How does a small helical binder grip a surface that is largely greasy but edged with polar groups? Burying hydrophobic side chains pays, while burying an unpartnered charge costs. The target is azurin, a bacterial copper protein, whose site offers Met61, Phe89, Phe161 and Pro162 in loops, and Val109, Glu113 and Gln166 in helices.

Target sequence: MTRYFALLALLISTAVAGCSAPTEKSDAPAPAATAPSSSSSAPANQVHDGRAIEITGNDTMKFSVTEIVAKPGEKLSVTLVNIGTTPKFSMGHNWLLLASGVDIQPFLVASAEAVTTDYVPRATNGGKILAATKLLGPKERDTVTFTAPTTPGRYEFLCSFPGHYQVGMRGVLIVQ

Starting binder, the first reference: HPYDYFEDQIRLIERRIRRVRRKARERGEGAEFIVRMLEKLLEVMKSAPPDTQRRLFRILLRLARRALSA

This is the structural model for those sequences.
Amino acid sequence: MTRYFALLALLISTAVAGCSAPTEKSDAPAPAATAPSSSSSAPANQVHDGRAIEITGNDTMKFSVTEIVAKPGEKLSVTLVNIGTTPKFSMGHNWLLLASGVDIQPFLVASAEAVTTDYVPRATNGGKILAATKLLGPKERDTVTFTAPTTPGRYEFLCSFPGHYQVGMRGVLIVQ
Amino acid sequence: HPYDYFEDQIRLIERRIRRVRRKARERGEGAEFIVRMLEKLLEVMKSAPPDTQRRLFRILLRLARRALSA
């Protein structure tokens, strides 16, 4: 029979100074605040908070919508649907909205190198991305809900799968 | 010439694209869009600064290998 001794080094940190101001008895009768009542019992997974926009991507590397017009600060829910049949490995699609003034060529190179993050270069370019869907295979869909920028202007959106932007898989969000 | 390596890289990518095109035809697929995508990226590589050319070359090699192994 082999016996082992664990040397227990007990470092006792002082207990956190809990402030425990004990709660006093609340003697004041609060006037009955009107309880907000009412929530709709609609299925939550079917409701997106924001104006709904559906965009398809296909095997010809095209978005069905290449221009979106929004008011400053408008809440939007973009759903991308990949209607193609070509496997994700070869023809994956996503939808990325970029900040204003992004230098597109370096962004696209970084995207193409981001193989392990679905061609979304967050580690090196995350601050340039305002919204992004997942990378989708055939018949998949994803919804992203975001607030449109408050500064009027043109904001590019694109598919970041290597080469798709260059063959025309892109568009613009116009904030006005 | 700093551009001599670049011509060899271009020729290699062009050979790979030709193989991808032949494979797409043999499979009877409308895979011409993948070929067009590779050709567009090669155009971007040809006009890029040297650091970007090296990165695009690696990207193009990977994409062509994937297309040939599909």

All structures and shifts in binding here come from computation, not experiment. Changed residues always belong to the binder, and the residues they touch to azurin.

## Round 1

Problem: Phe33, in helix 2, rests on Thr60; Arg58 and Ala70 lack steady partners. What follows from phenylalanine 33 to leucine, arginine 58 to lysine and alanine 70 to asparagine?

Solution: Reduced predicted binding. Leu33 keeps Thr60 and Asn70 grazes Phe89 and Ser90, but binder Leu41 loses Gln166. No single cause stands out.

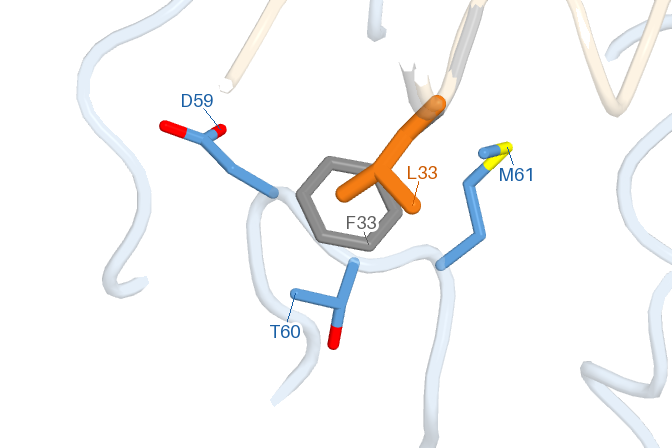
Phenylalanine 33 to leucine near Thr60, with the old side chain gray, the new orange and target residues blue. Dashes in these pictures mark polar contacts in a single prediction; the discussion ignores those that don't recur across predictions.

## Round 2

Problem: Leu56, in helix 3, touches Val109. Is leucine 56 to tyrosine expected to keep, gain or lose binding?

Solution: Likely to lose it. Tyr56 keeps Val109 and hydrogen-bonds to Gln166, but the binder shifts, perhaps to accommodate the ring.

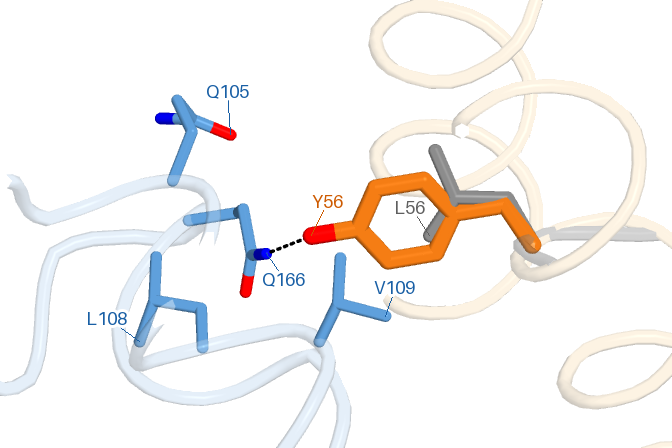
Leucine 56 to tyrosine near Val109 and Gln166.

## Round 3

Problem: Arg36 grazes Val167, Arg58 is free, Leu63 touches Pro162, and Arg66 meets Phe89 and hydrogen-bonds to Tyr119. Do arginine 36 to isoleucine, arginine 58 to lysine, leucine 63 to methionine and arginine 66 to leucine tighten or loosen the modelled complex?

Solution: They loosen it greatly. Ile36, Met63 and Leu66 find the same hydrophobic partners, but the pose moves. Losing the Tyr119 bond may contribute.

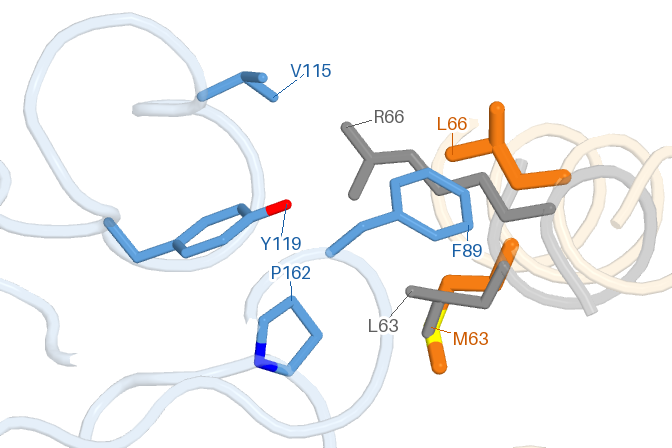
Arginine 66 to leucine and leucine 63 to methionine near Phe89, Tyr119 and Pro162.

## Round 4

Problem: What does arginine 66 to tyrosine do alone, at that Phe89 and Tyr119 contact?

Solution: Sharply reduced predicted binding, with no reliable placement. Tyrosine, like leucine, probably cannot replace arginine's flexible reach and charged tip.

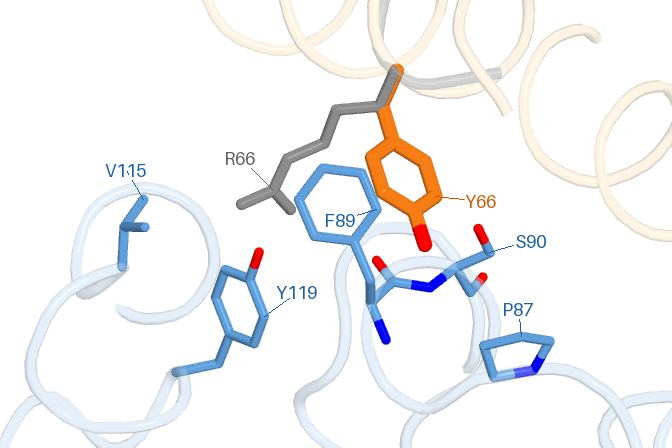
Arginine 66 to tyrosine near Phe89 and Tyr119.

## Round 5

Problem: Leu41 touches Gly163 and Gln166, Thr52 grazes Val109, Leu63 meets Pro162, and Ala70 is free. Should binding hold with leucine 41 to isoleucine, threonine 52 to methionine, leucine 63 to phenylalanine and alanine 70 to asparagine?

Solution: A heavy loss is likely. No dependable pose emerges, so the cause stays unclear.

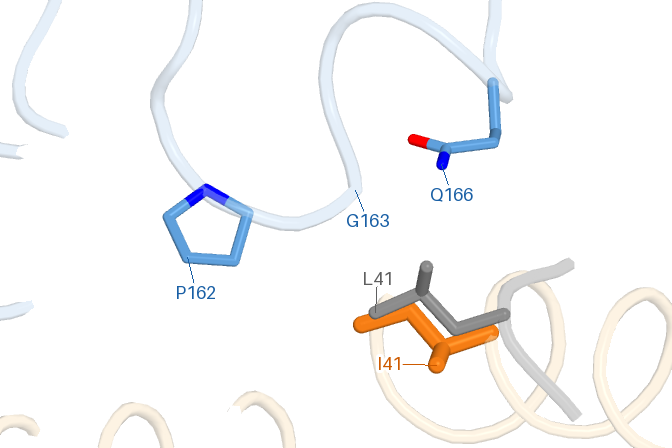
Leucine 41 to isoleucine near Gly163 and Gln166.

## Round 6

Problem: Lys40, in helix 2, lies against Gln166 and Val167. Does lysine 40 to alanine tighten or loosen the modelled complex?

Solution: It tightens it greatly and becomes the reference. Ala40 keeps Gln166, binder Met37 gains Phe161 and Pro162, and binder Leu41 trades Gln166 for Pro162. Removing a long, charged side chain probably lets the helix settle onto the hydrophobic loop.

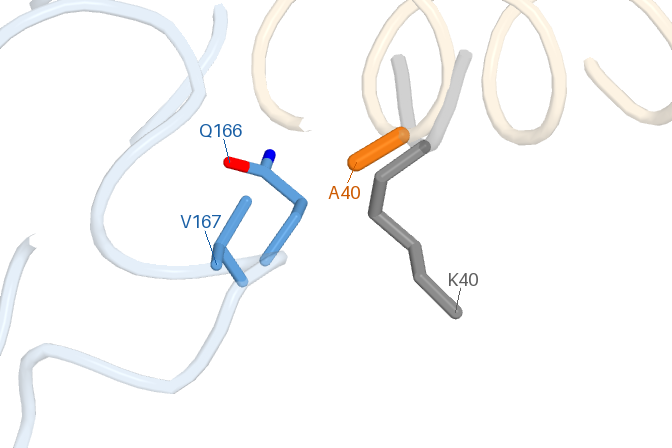
Lysine 40 to alanine near Gln166 and Val167.

## Round 7

Problem: Phe33 touches Thr60 and Met61, Thr52 grazes Val109, Ile59 meets Ala112 and Glu113, and Leu63 covers Pro162. What follows from phenylalanine 33 to leucine, threonine 52 to serine, isoleucine 59 to tyrosine and leucine 63 to serine?

Solution: Greatly reduced predicted binding. Ser52 hydrogen-bonds to Glu113, but the pose shifts, Tyr59 moves to Pro162 and Ser63 loses contact. Binder Met37 leaves Phe161 and Pro162, suggesting disrupted hydrophobic packing.

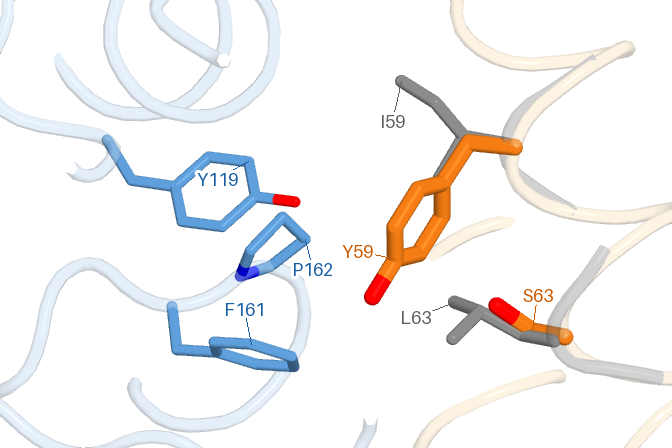
Isoleucine 59 to tyrosine and leucine 63 to serine near Phe161 and Pro162.

## Round 8

Problem: Leu63 sits on Pro162. Is leucine 63 to histidine expected to keep, gain or lose binding?

Solution: Likely to lose much of it. His63 reaches Phe161 as well as Pro162, while binder Arg62 loses a hydrogen bond to Ala112's backbone. The polar ring may fit poorly in this version of the interface.

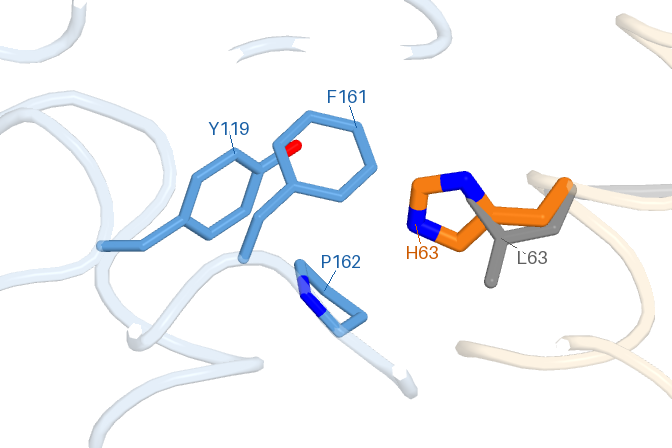
Leucine 63 to histidine near Phe161 and Pro162.

## Round 9

Problem: Phe33 meets Thr60 and Met61, Val44 grazes Gln105 and Gln166, and Ile59 touches Ala112 and Glu113. Do phenylalanine 33 to leucine, valine 44 to threonine and isoleucine 59 to phenylalanine tighten the modelled complex?

Solution: They loosen it severely, leaving no trustworthy pose. A ring at 59 may crowd azurin's helix, though that change is not isolated.

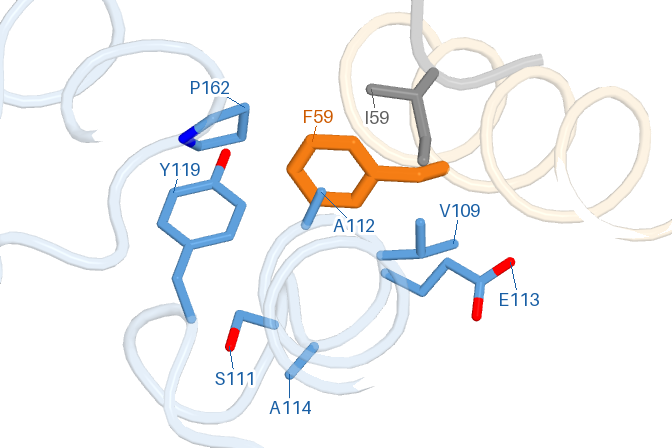
Isoleucine 59 to phenylalanine near Ala112 and Glu113.

## Round 10

Problem: Arg36, in helix 2, only brushes Val167. What does arginine 36 to glutamate do?

Solution: Essentially unaltered predicted binding, so the reference stays. Glu36 rests on Val167, and charge seems unimportant here.

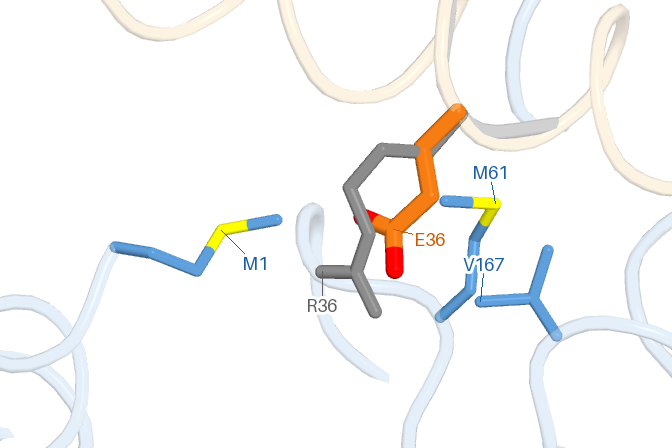
Arginine 36 to glutamate near Met61 and Val167.

## Round 11

Problem: Arg55 touches Val109 and forms a salt bridge with Glu113, Leu56 grazes Val109, and Phe33 and Ile59 sit as before. Should binding hold with phenylalanine 33 to leucine, arginine 55 to glutamine, leucine 56 to alanine and isoleucine 59 to phenylalanine?

Solution: A large loss is likely, and placement is uncertain. Neutral glutamine cannot form the salt bridge, and the ring at 59 is again suspect.

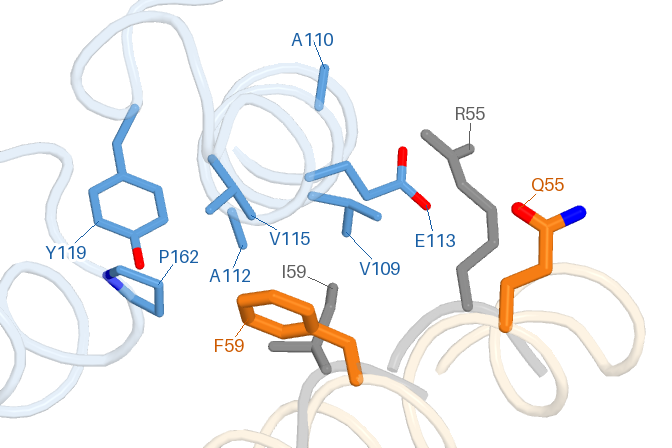
Isoleucine 59 to phenylalanine and arginine 55 to glutamine near Val109 and Glu113.

## Round 12

Problem: Met37 spans Met61 and Phe161 through His164; Phe33, Arg55 and Leu56 keep those same partners. How does the modelled complex respond to phenylalanine 33 to glutamine, methionine 37 to phenylalanine, arginine 55 to glutamate and leucine 56 to arginine?

Solution: It loosens greatly, with no credible pose. Glu55 could repel azurin's Glu113, and Phe37 could crowd the loop.

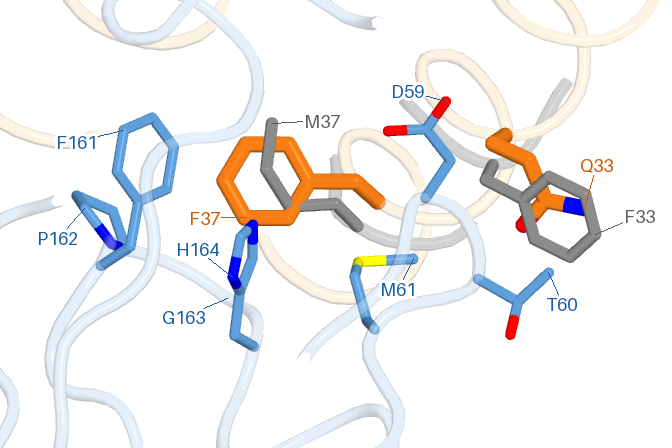
Methionine 37 to phenylalanine and phenylalanine 33 to glutamine near Met61 and Pro162.

## Round 13

Problem: Val44 brushes Gln105 and Gln166, Leu56 grazes Val109, and Leu63 covers Pro162. What follows from valine 44 to serine, leucine 56 to tyrosine and leucine 63 to histidine?

Solution: Enhanced predicted binding, and a new reference. Ser44 hydrogen-bonds to Gln166, Tyr56 presses on Val109, and His63 meets Phe161 and Pro162. The last two each hurt alone, Tyr56 before Ala40 was present, so their value apparently depends on their neighbours.

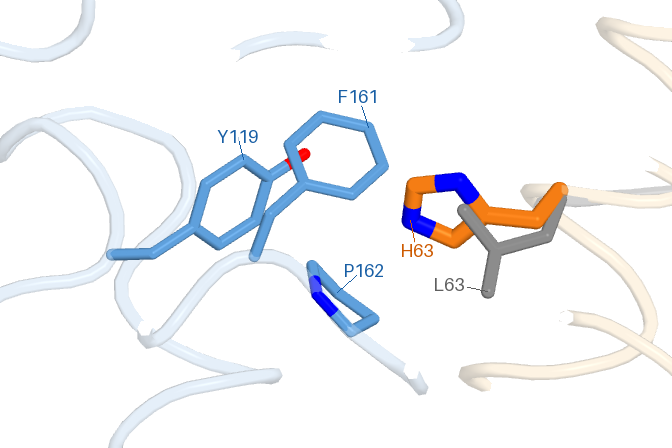
Leucine 63 to histidine near Tyr119, Phe161 and Pro162.

## Round 14

Problem: Glu29, in a loop, and Ala67, in helix 3, are free; Phe33 covers Asp59 through Met61, and Met37 retains its broad contact. Is binding expected to rise or fall with glutamate 29 to isoleucine, phenylalanine 33 to glycine, methionine 37 to alanine and alanine 67 to isoleucine?

Solution: Likely to rise, making this the reference. Ile29 reaches Pro87, Ile67 meets Phe89 and Ser90, and binder Ile34 and Ala70 join that loop. Gly33 hardly touches azurin, Ala37 keeps only Gly163, and Ser44's hydrogen bond disappears. Together, the new hydrophobic contacts seem to outweigh the losses.

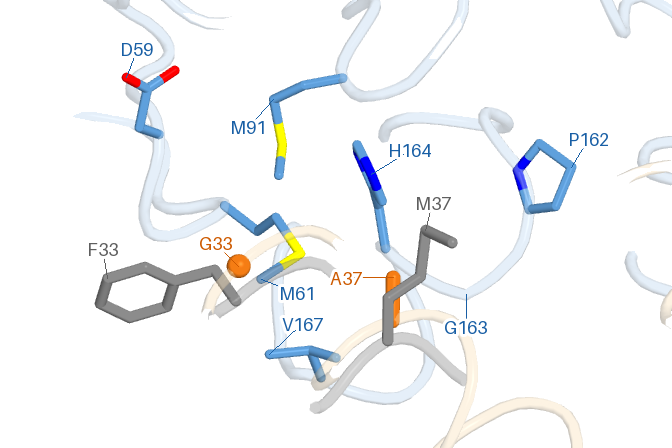
Methionine 37 to alanine and phenylalanine 33 to glycine near Met61 and Gly163.

## Round 15

Problem: Arg62, in helix 3, leans on Val115. Does arginine 62 to alanine tighten or loosen the modelled complex?

Solution: Neither, and the reference stays. Ala62 loses the contact while binder Arg66 regains its Tyr119 hydrogen bond, possibly compensating.

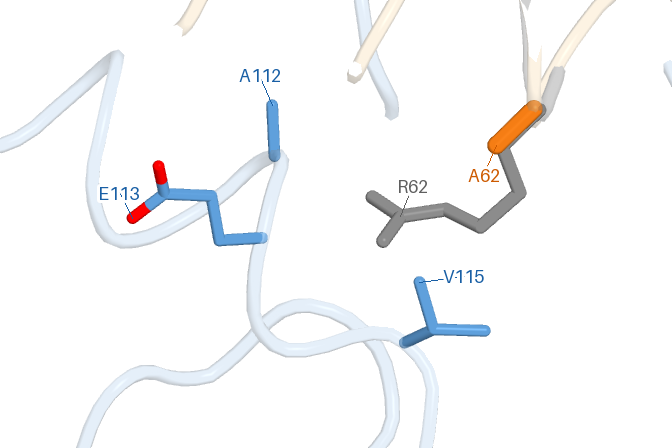
Arginine 62 to alanine near Val115.

## Round 16

Problem: Ala24, in helix 1, is free, Thr52 grazes Val109, and Ile59 touches Ala112 and Glu113. What follows from alanine 24 to leucine, threonine 52 to leucine and isoleucine 59 to valine?

Solution: Predicted binding is about unaltered, so none is kept. Val59 preserves both contacts, suggesting a compact branched residue suffices. Leu52 reaches Gln105 and Pro106 without evident benefit.

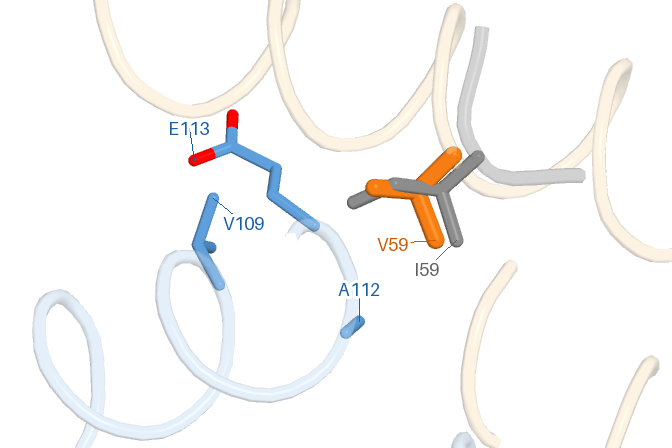
Isoleucine 59 to valine near Ala112 and Glu113.

## Round 17

Problem: Ile34 touches Thr86 and Ser90, Leu41 meets Pro162 and Gly163, and Ile67 covers Phe89 and Ser90. Should binding hold with isoleucine 34 to leucine, leucine 41 to glutamate and isoleucine 67 to lysine?

Solution: A steep loss is likely, without a dependable pose. Charges at these hydrophobic contacts would probably be costly to bury.

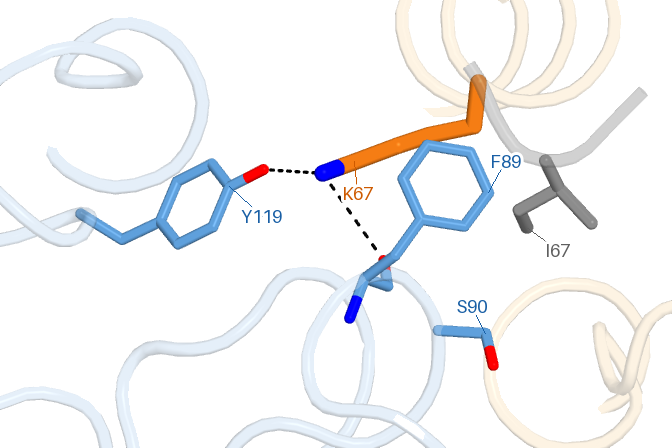
Isoleucine 67 to lysine near Phe89 and Ser90.

## Round 18

Problem: Arg36 now rests on Met61 and Val167. Does arginine 36 to glutamate tighten or loosen this modelled complex?

Solution: Neither, so the reference stays. Glu36 keeps both contacts, probably through its carbon chain.

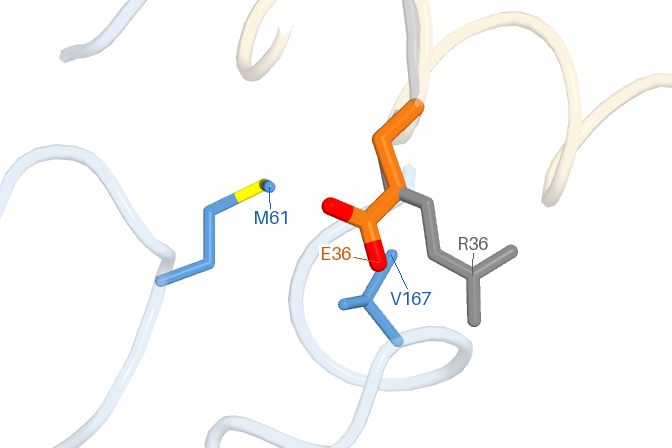
Arginine 36 to glutamate beside Met61 and Val167.

## What azurin wants

The best design comes from round 14, carries the changes of rounds 6 and 13, and is predicted to bind far better than the start.

Final binder: HPYDYFEDQIRLIERRIRRVRRKARERGIGAEGIVRALEALLESMKSAPPDTQRRYFRILLRHARRILSA

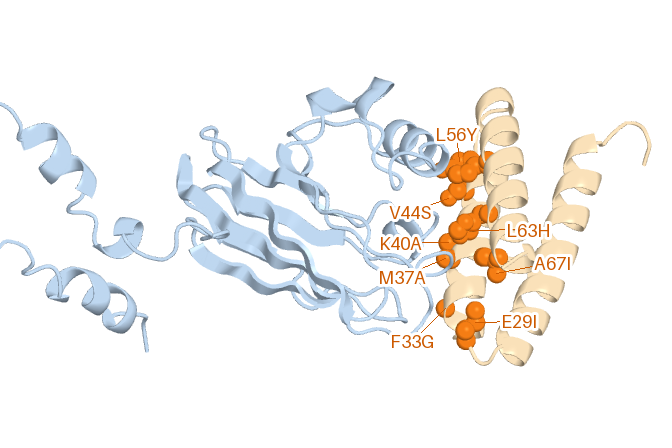
The final complex, with azurin pale blue, the binder pale orange and side chains that differ from the start as orange spheres.

The predictions favor hydrophobic cover on two azurin loops: binder Ile29, Ile34 and Ile67 across Thr86 to Ser90, and Leu41 with a small residue at 37 over Pro162 and Gly163. Alanine in place of lysine at 40 gives the clearest single gain. Against azurin's helix, they favor Arg55 paired with Glu113 and isoleucine or valine at 59. Tyr56 on Val109 and His63 on Phe161 and Pro162 succeed only in combination, alongside Ser44. Position 36 accepts either charge, and 62 tolerates alanine.

They argue against tyrosine at 66 and histidine at 63 by itself. Less certainly, since these come only in groups, they advise avoiding rings at 59, charges at 41 and 67, and loss of the positive charge at 55.